# Fitting a nanobody to a STAS domain

A largely helical protein surface that mixes hydrophobic side chains with threonines and charged groups poses a problem of balance. A binder must cover nonpolar atoms without stranding polar ones, and every hydrogen bond it offers competes with water. The target here, a STAS domain-containing protein from Nocardiaceae, presented such a surface.

Target sequence: MTVTPHNLDDEGTTRSKAMAESTVAVAATGAIFTSVSAGTDAVLVRVHGDIDMRSAPILRDYICGRVSVGVRLVLDLTNVGFFGIAGLTVFTALDETVESAGTTWCLVEGHAVHRLLEATSVVPSVRRFTTVDSAL

Starting nanobody sequence: QVQLVESGGGLVQPGGRLRLSCAASGFWFRILFLQWYRQSPGTERELVAAILRAADIADYGDSVKGRFTISRDNAKTTVYLEMNSLKPEDTATYYCSAGTGTREYWGRGTQVTVSS

Predicted starting complex, target first:
Amino acid sequence: MTVTPHNLDDEGTTRSKAMAESTVAVAATGAIFTSVSAGTDAVLVRVHGDIDMRSAPILRDYICGRVSVGVRLVLDLTNVGFFGIAGLTVFTALDETVESAGTTWCLVEGHAVHRLLEATSVVPSVRRFTTVDSAL
Amino acid sequence: QVQLVESGGGLVQPGGRLRLSCAASGFWFRILFLQWYRQSPGTERELVAAILRAADIADYGDSVKGRFTISRDNAKTTVYLEMNSLKPEDTATYYCSAGTGTREYWGRGTQVTVSS
């Protein structure tokens, strides 16, 4: 499932209207997903709230819908309060989708994501950053 | 490659129990996590249970906590969903999913119908 804001652009190929506010998605489980173009070569996807059994599949579908040819994706999880094992599907699906599109993604992890990765010894395949500025 | 085949679905009365199995073939050791999803016609897929391949760390959707148990048997390369106290709202097609570092794999699903 992909949650698309009412900004009526053709999502797969069209340019975002950065000043007219980018897409806003509202998840039913206490998480909000937003995306915005960062320059001409990147899209920044930000998540606020919790990534759990209900929100993770929704985020998975949302963020994979933000992947475009020639545009790298930066996933900002610094404002995530809880990140459970269900969130791992987001990383795996992104890896698959960016490979198919011939682009890349990277992770800006926050405290909750760091705790989960440490506790599980899972190592994501992508570069990890602690700040959005360092990932852009 | 990983192939996933679900089994164990069927018709059961409310309050009953079923055990779903999902046999994996291929590169089991590359699997990081396994999941069970379910979907009823006209609804979005719902993640009901998840477990790590390498550790007994699992999580459950609120609607199934206390009634369903996910487990896996590394020797048999199989993940299970033990379903107890089944309710009509548990009626759905249940899908097994496995994620590696780079790809997700999905089974074809098995039908569970809870009806008197």
């Amino acid at each position: 499932m992909t949650v698309t804001p009412h900004n009526l652009d053709d999502e797969g190929t069209t340019r975002s209207k950065a000043m007219a506010e980018s897409t806003v998605a509202v998840a039913a489980t206490g998480a909000i997903f937003t995306s915005v173009s960062a320059g001409t070569d990147a899209v920044l996807v930000r998540v606020h709230g919790d990534i759990d059994m209900r929100s993770a599949p929704i985020l998975r579908d949302y963020i994979c819908g933000r992947v475009s040819v020639g545009v790298r994706l930066v996933l900002d999880l610094t404002n995530v309060g809880f990140f459970g094992i269900a969130g791992l599907t987001v990383f795996t699906a992104l890896d698959e989708t960016v490979e198919s599109a011939g682009t890349t993604w990277c992770l800006v992890e926050g405290h909750a994501v760091h705790r989960l990765l440490e506790a599980t010894s899972v190592v994501p395949s992508v570069r990890r950053f602690t700040t959005v500025d360092s990932a852009l | 490659q990983v192939q996933l085949v679900e089994s164990g679905g069927g018709l059961v009365q409310p309050g009953g129990r079923l055990r779903l199995s999902c046999a994996a073939s291929g590169f089991w050791f590359r699997i990081l996590f396994l999941q069970w999803y379910r979907q009823s016609p006209g609804t979005e897929r719902e993640l009901v249970a998840a477990i790590l391949r390498a550790a007994d760390i699992a999580d459950y959707g609120d609607s199934v906590k206390g009634r369903f148990t996910i487990s896996r048997d590394n020797a048999k390369t199989t993940v299970y969903l033990e379903m107890n106290s089944l309710k009509p709202e548990d009626t759905a097609t249940y899908y097994c999913s496995a994620g590696t570092g780079t790809r997700e794999y999905w089974g074809r699903g098995t039908q569970v119908t809870v009806s008197s």

All structures and effects on binding were computed with a model rather than measured. Residues are numbered sequentially along each chain, not by an antibody scheme.

In the starting complex, the binder's CDR2 residues A50, L52 and D59 together covered target M53, I85 and T120, while framework Y37 and L47 met target P57. F33 in CDR1 lay against target L88, T89 and T92, and CDR3 formed salt bridges to target R60 and E96. Each variant was made from the best design so far, called the template.

## A58S

With A58S, the binder was predicted to bind the target about equally well, so the template was kept. This CDR2 position only grazed target I85, whether it held alanine or serine. A salt bridge appeared elsewhere, between binder R103 and target E99, without evident benefit.

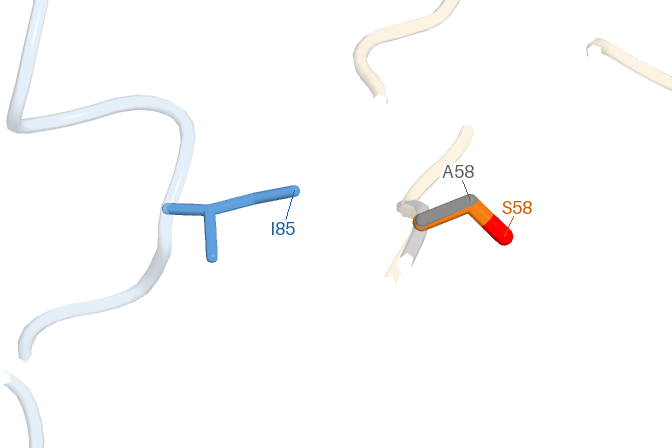
A58S beside target I85, with the old side chain in gray, the new one in orange and target residues in blue. Throughout, dashed lines are the polar contacts of just the one model drawn; the discussion ignores those that don't recur across predictions.

## F33P

The predicted consequence of F33P was far worse binding. The CDR1 phenylalanine had rested against target L88, T89 and T92, whereas the variant could not be placed reliably on the target. Proline removes the aromatic surface and also restricts the backbone, and either change could have been responsible.

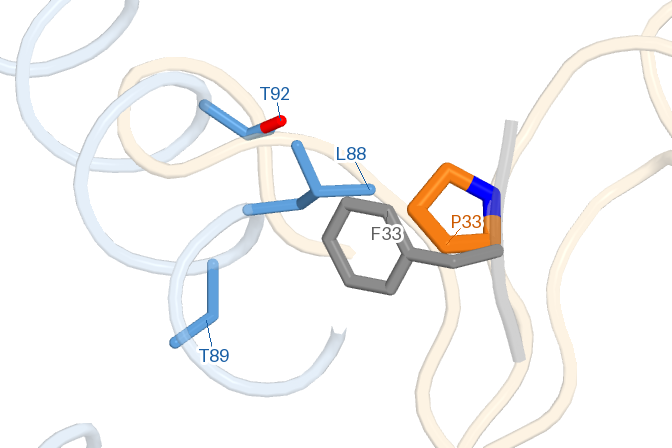
F33P laid onto the template's pose, with target L88, T89 and T92.

## E104L

Introduced into the template, E104L greatly tightened predicted binding. The CDR3 glutamate had looked well connected, with a salt bridge to target R60, a hydrogen bond to T89, a backbone hydrogen bond to E96 and packing against R60, T92 and A93. Leucine kept only the packing against T92 and A93, while binder Y37 gained a hydrogen bond to target R60.

Stripping water from a carboxylate is costly, and the glutamate's polar contacts may not have repaid that cost. A longer list of contacts need not mean a better interface. This variant became the template.

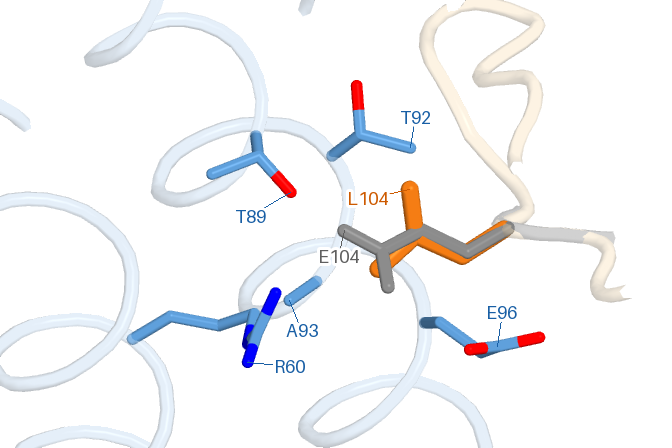
E104L among target R60, T89, T92, A93 and E96.

## L32I

The binder carrying L32I roughly matched the template in predicted binding and was not carried forward. Leucine at this CDR1 position had no consistent contact with the target, and isoleucine merely brushed target V122, apparently too lightly to matter.

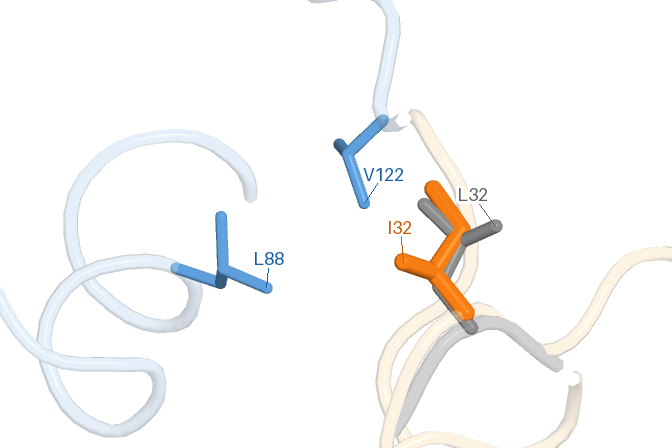
L32I with target L88 and V122.

## T102H

The computed outcome of T102H was an improvement in binding. Threonine in this part of CDR3 had only skimmed target T92, D95 and E96, whereas the longer histidine formed a hydrogen bond to D95. Binder R103 also gained a salt bridge to target E99. A donor able to reach the aspartate plausibly suited this acidic stretch, and T102H joined E104L in the template.

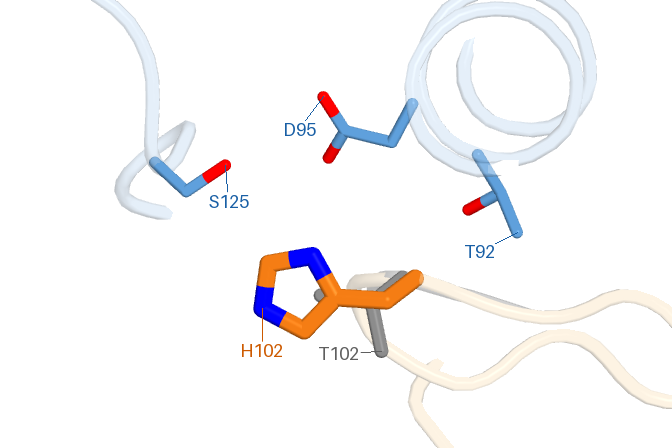
T102H with target T92, D95 and S125.

## L52N

When L52N was introduced, the predicted verdict for binding was severe impairment. The CDR2 leucine had nestled against target I85 and T120, and with asparagine no dependable binding arrangement emerged. The two side chains are similar in size, which suggests that the trouble lay in bringing a polar amide to a largely nonpolar patch.

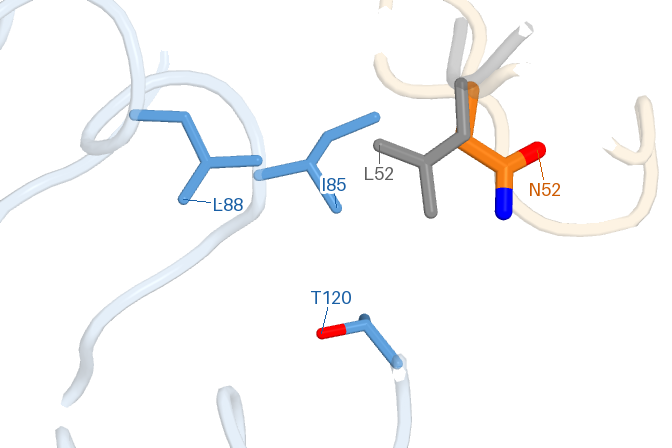
L52N laid onto the template's pose, with target I85, L88 and T120.

## L104D

With L104D, the binder was expected to bind far worse. Leucine had covered target T92 and A93, but the aspartate variant's placement was too uncertain for its contacts to be read. Restoring a negative charge probably brought back the cost of burying a carboxylate, now on a side chain shorter than the original glutamate.

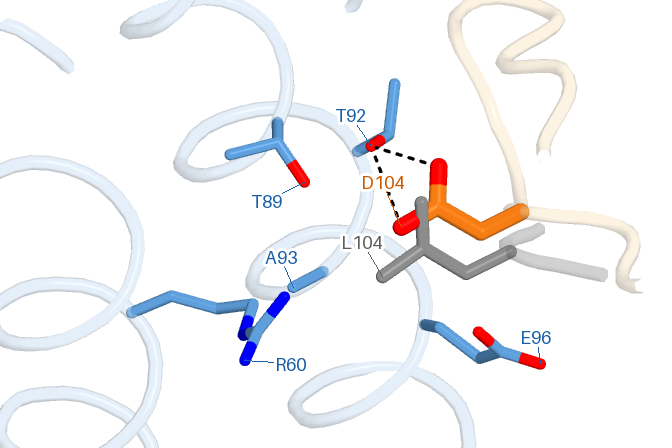
L104D with target R60, T89, T92, A93 and E96.

## D59L

For D59L, the modelled consequence was a steep decline in binding. The CDR2 aspartate had sat against target M53 and I85, so leucine might have seemed a natural match, yet the variant found no convincing position on the target. The contacts did not explain this loss.

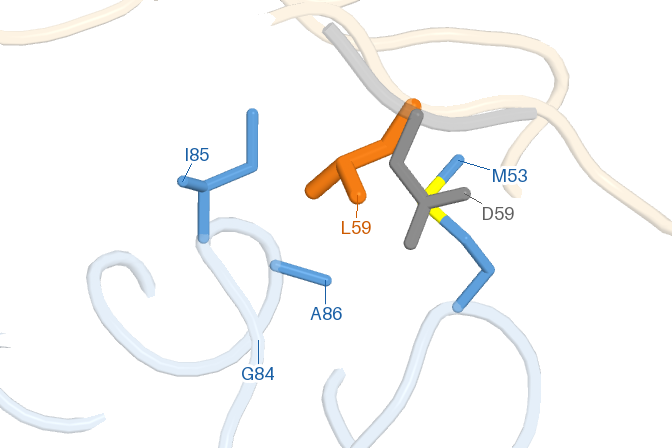
D59L overlaid on the template's pose, with target M53, G84, I85 and A86.

## F33M

Built into the template, F33M loosened predicted binding. Methionine retained target L88 and T89 but exchanged T92 for I85. Nearby, binder L32 came to rest against target L88, and binder A50 lost its contact with target I85. A flexible hydrophobic chain seemed to replace the broad, rigid ring only in part, so phenylalanine stayed.

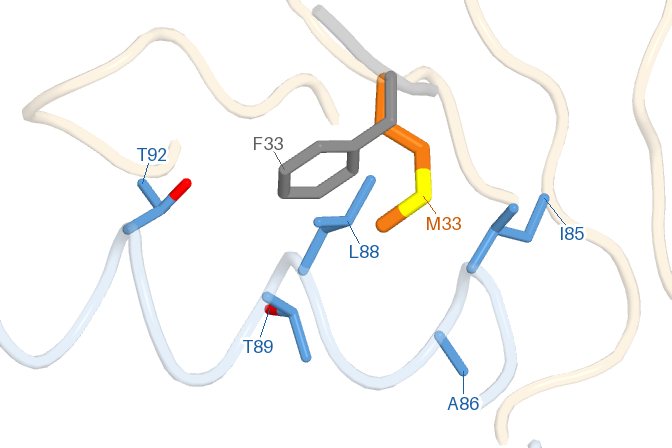
F33M with target I85, A86, L88, T89 and T92.

## L52R

The binder carrying L52R fell far short of the template in predicted binding. Leucine's fit against target I85 and T120 gave way to a complex that could not be modelled with confidence. Arginine is long and charged while asparagine is small and neutral, so their shared result pointed to a need for nonpolar character here.

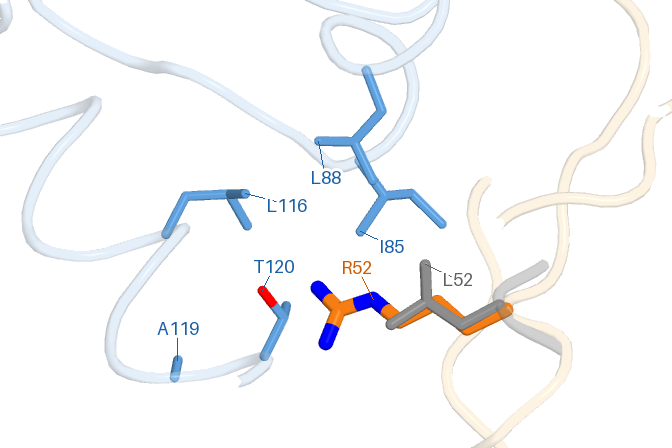
L52R overlaid on the template's pose, with target I85, L88, L116, A119 and T120.

## L104K

The outcome of L104K was a large predicted loss of binding. No trustworthy arrangement replaced the one in which leucine met target T92 and A93. Lysine may have been repelled by target R60, but because both acidic residues also fared poorly beside leucine, the simpler inference was that this spot disfavored charge of either sign.

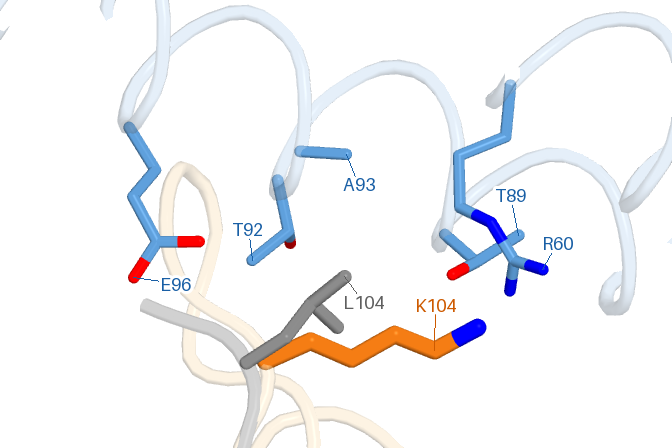
L104K laid onto the template's pose, with target R60, T89, T92, A93 and E96.

## D59Y

Once D59Y was introduced, the computed verdict was heavily impaired binding. Aspartate had fitted beside target M53 and I85, while the tyrosine variant had no well-defined docking position. Its ring may have been too bulky for the space, and its hydroxyl did not make up for the change.

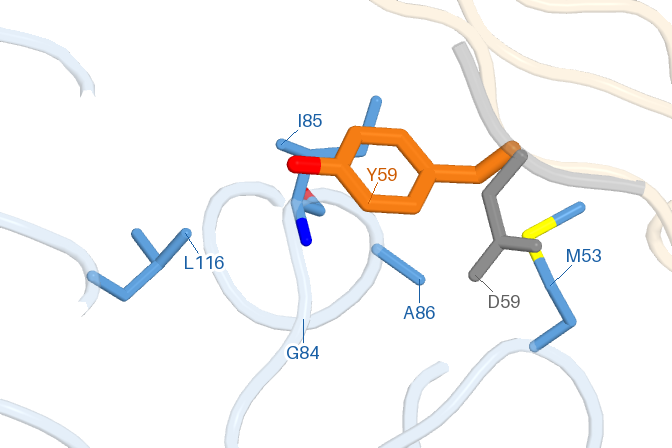
D59Y laid onto the template's pose, with target M53, G84, I85, A86 and L116.

## D59M

With D59M, the binder was predicted to bind far worse. Even flexible methionine gave no reliable complex when it replaced the aspartate next to target M53 and I85. All three replacements were larger and uncharged, so aspartate's compactness, its charge or a role in shaping CDR2 might have mattered. The contacts could not distinguish among these.

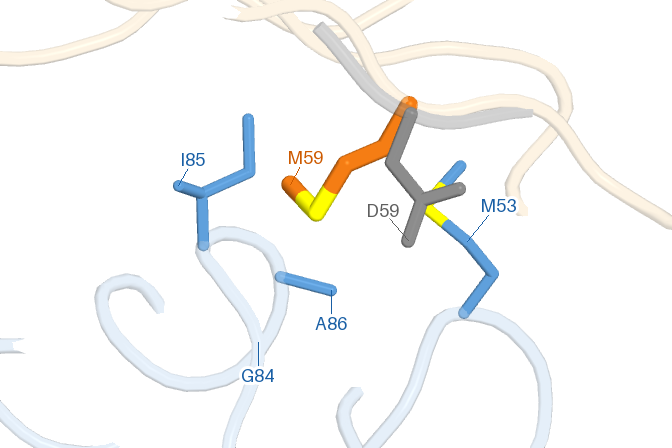
D59M overlaid on the template's pose, with target M53, G84, I85 and A86.

## H102L

The consequence of H102L was weaker predicted binding. The hydrogen bond to target D95 disappeared, and leucine made only glancing contact with target T92, D95 and E96, much as threonine had. This supported the idea that histidine helped through its polar interaction rather than through bulk alone, and it remained in the template.

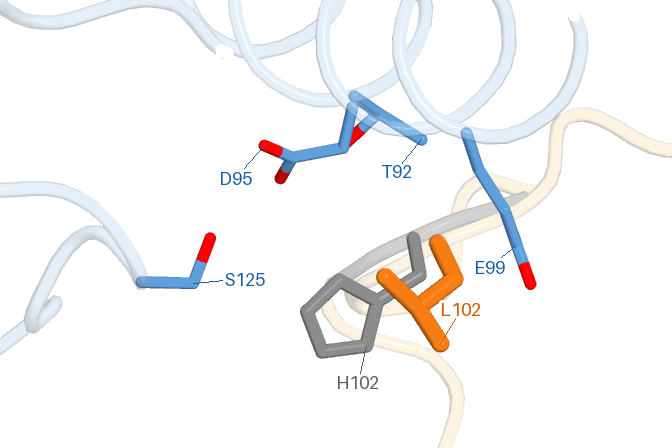
H102L with target T92, D95, E99 and S125.

## G101R

Added to the template, G101R tightened predicted binding. The CDR3 glycine had scarcely reached target T92 and D95. Arginine extended to a target loop, where it hydrogen-bonded to the backbone of V123 and leaned against S125. That new attachment appeared to outweigh the loss of the salt bridge between binder R103 and target E99. G101R was carried forward with T102H and E104L.

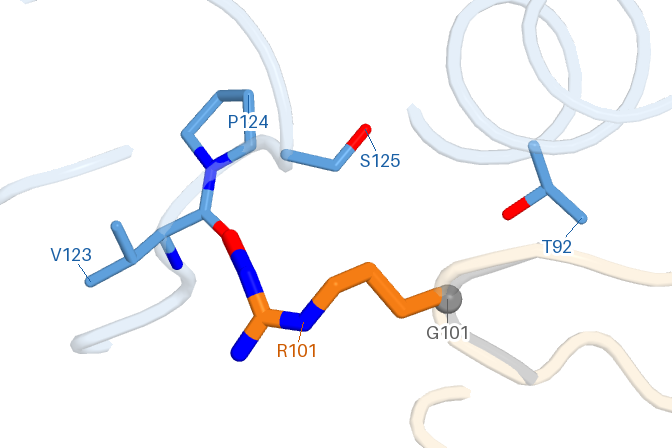
G101R with target T92, V123, P124 and S125.

## G99V

The binder carrying G99V underperformed the template by a wide margin in predicted binding. In CDR3, valine pressed against target T92, which glycine had only grazed. Binder R101 gained a backbone hydrogen bond to target T92, and binder L104 gained both a backbone hydrogen bond and packing with target E96.

However, binder F33 lost its contact with target T92, and binder Y37 lost its contact with target P57. The added bulk probably shifted the binder, buying local contacts at the expense of more valuable aromatic ones.

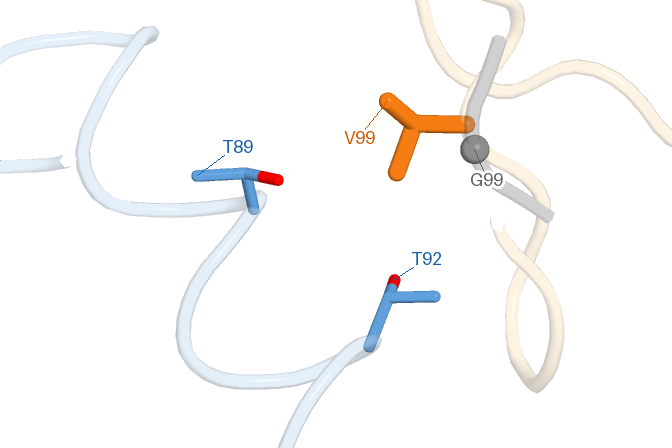
G99V with target T89 and T92.

## Q35W

The modelled outcome of Q35W was a large loss of binding. The CDR1 glutamine had made only faint contact with target A86 and T89. Tryptophan settled against T89, but binder F33 parted from target T92, and binder Y37 lost both its packing with target P57 and its hydrogen bond to R60. As with G99V, a larger side chain seemed to act as a wedge.

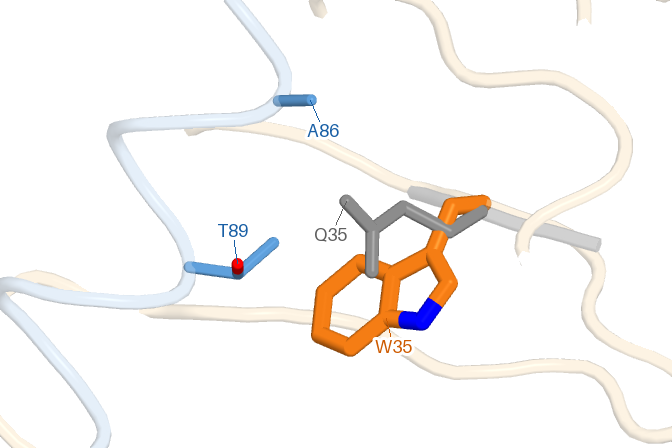
Q35W with target A86 and T89.

## I57K

When I57K was introduced, the verdict for predicted binding was essentially no change, and isoleucine was retained. Both side chains lay against target I85 from this CDR2 position. Lysine's hydrocarbon stem could plausibly supply that contact while its charged tip stayed in water.

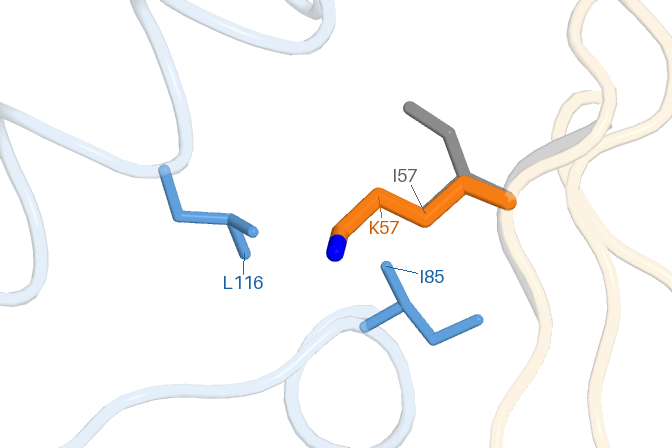
I57K with target I85 and L116.

## The resulting design

The best design overall carried G101R/T102H/E104L, all in CDR3. It was predicted to bind far better than the starting nanobody, and its interface was modelled with confidence.

Final sequence: QVQLVESGGGLVQPGGRLRLSCAASGFWFRILFLQWYRQSPGTERELVAAILRAADIADYGDSVKGRFTISRDNAKTTVYLEMNSLKPEDTATYYCSAGTRHRLYWGRGTQVTVSS

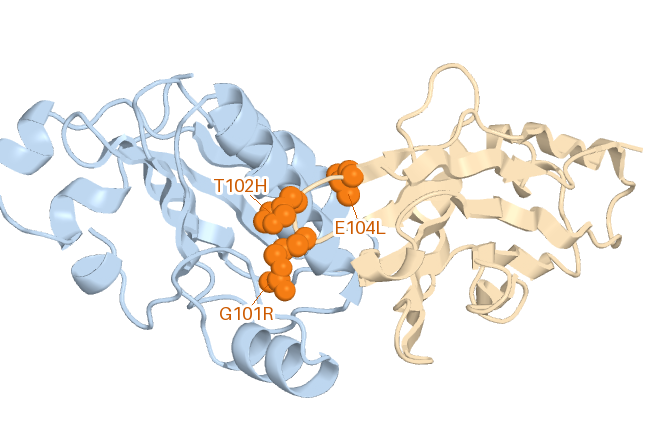
The whole final complex, with the target in pale blue, the binder in pale orange and the G101R/T102H/E104L side chains as orange spheres.

## What this target wants from a binder

The predictions favored nonpolar side chains at three binder positions: an aromatic F33 against target L88, T89 and T92, an aliphatic L52 against target I85 and T120, and L104 against target T92 and A93. Binder Y37, L47 and A50 extended this surface across target P57, M53 and I85, although they were never mutated.

In CDR3, the predictions also favored polar side chains long enough to reach a partner, with H102 bonding to target D95 and R101 to the backbone of target V123. Binder T100 and R103, also untested, kept a backbone hydrogen bond to target T92 and a salt bridge to target E96, respectively. Binder positions 32, 57 and 58 each tolerated the one mutation tried.

The changes to avoid in the binder, by the same predictions, were charge at 104, polar side chains at 52, loss of the ring at 33, and larger hydrophobic residues in place of D59, despite its nonpolar neighbors. Added bulk at G99 or Q35 was also disfavored, probably because it disturbed the contacts made by F33 and Y37.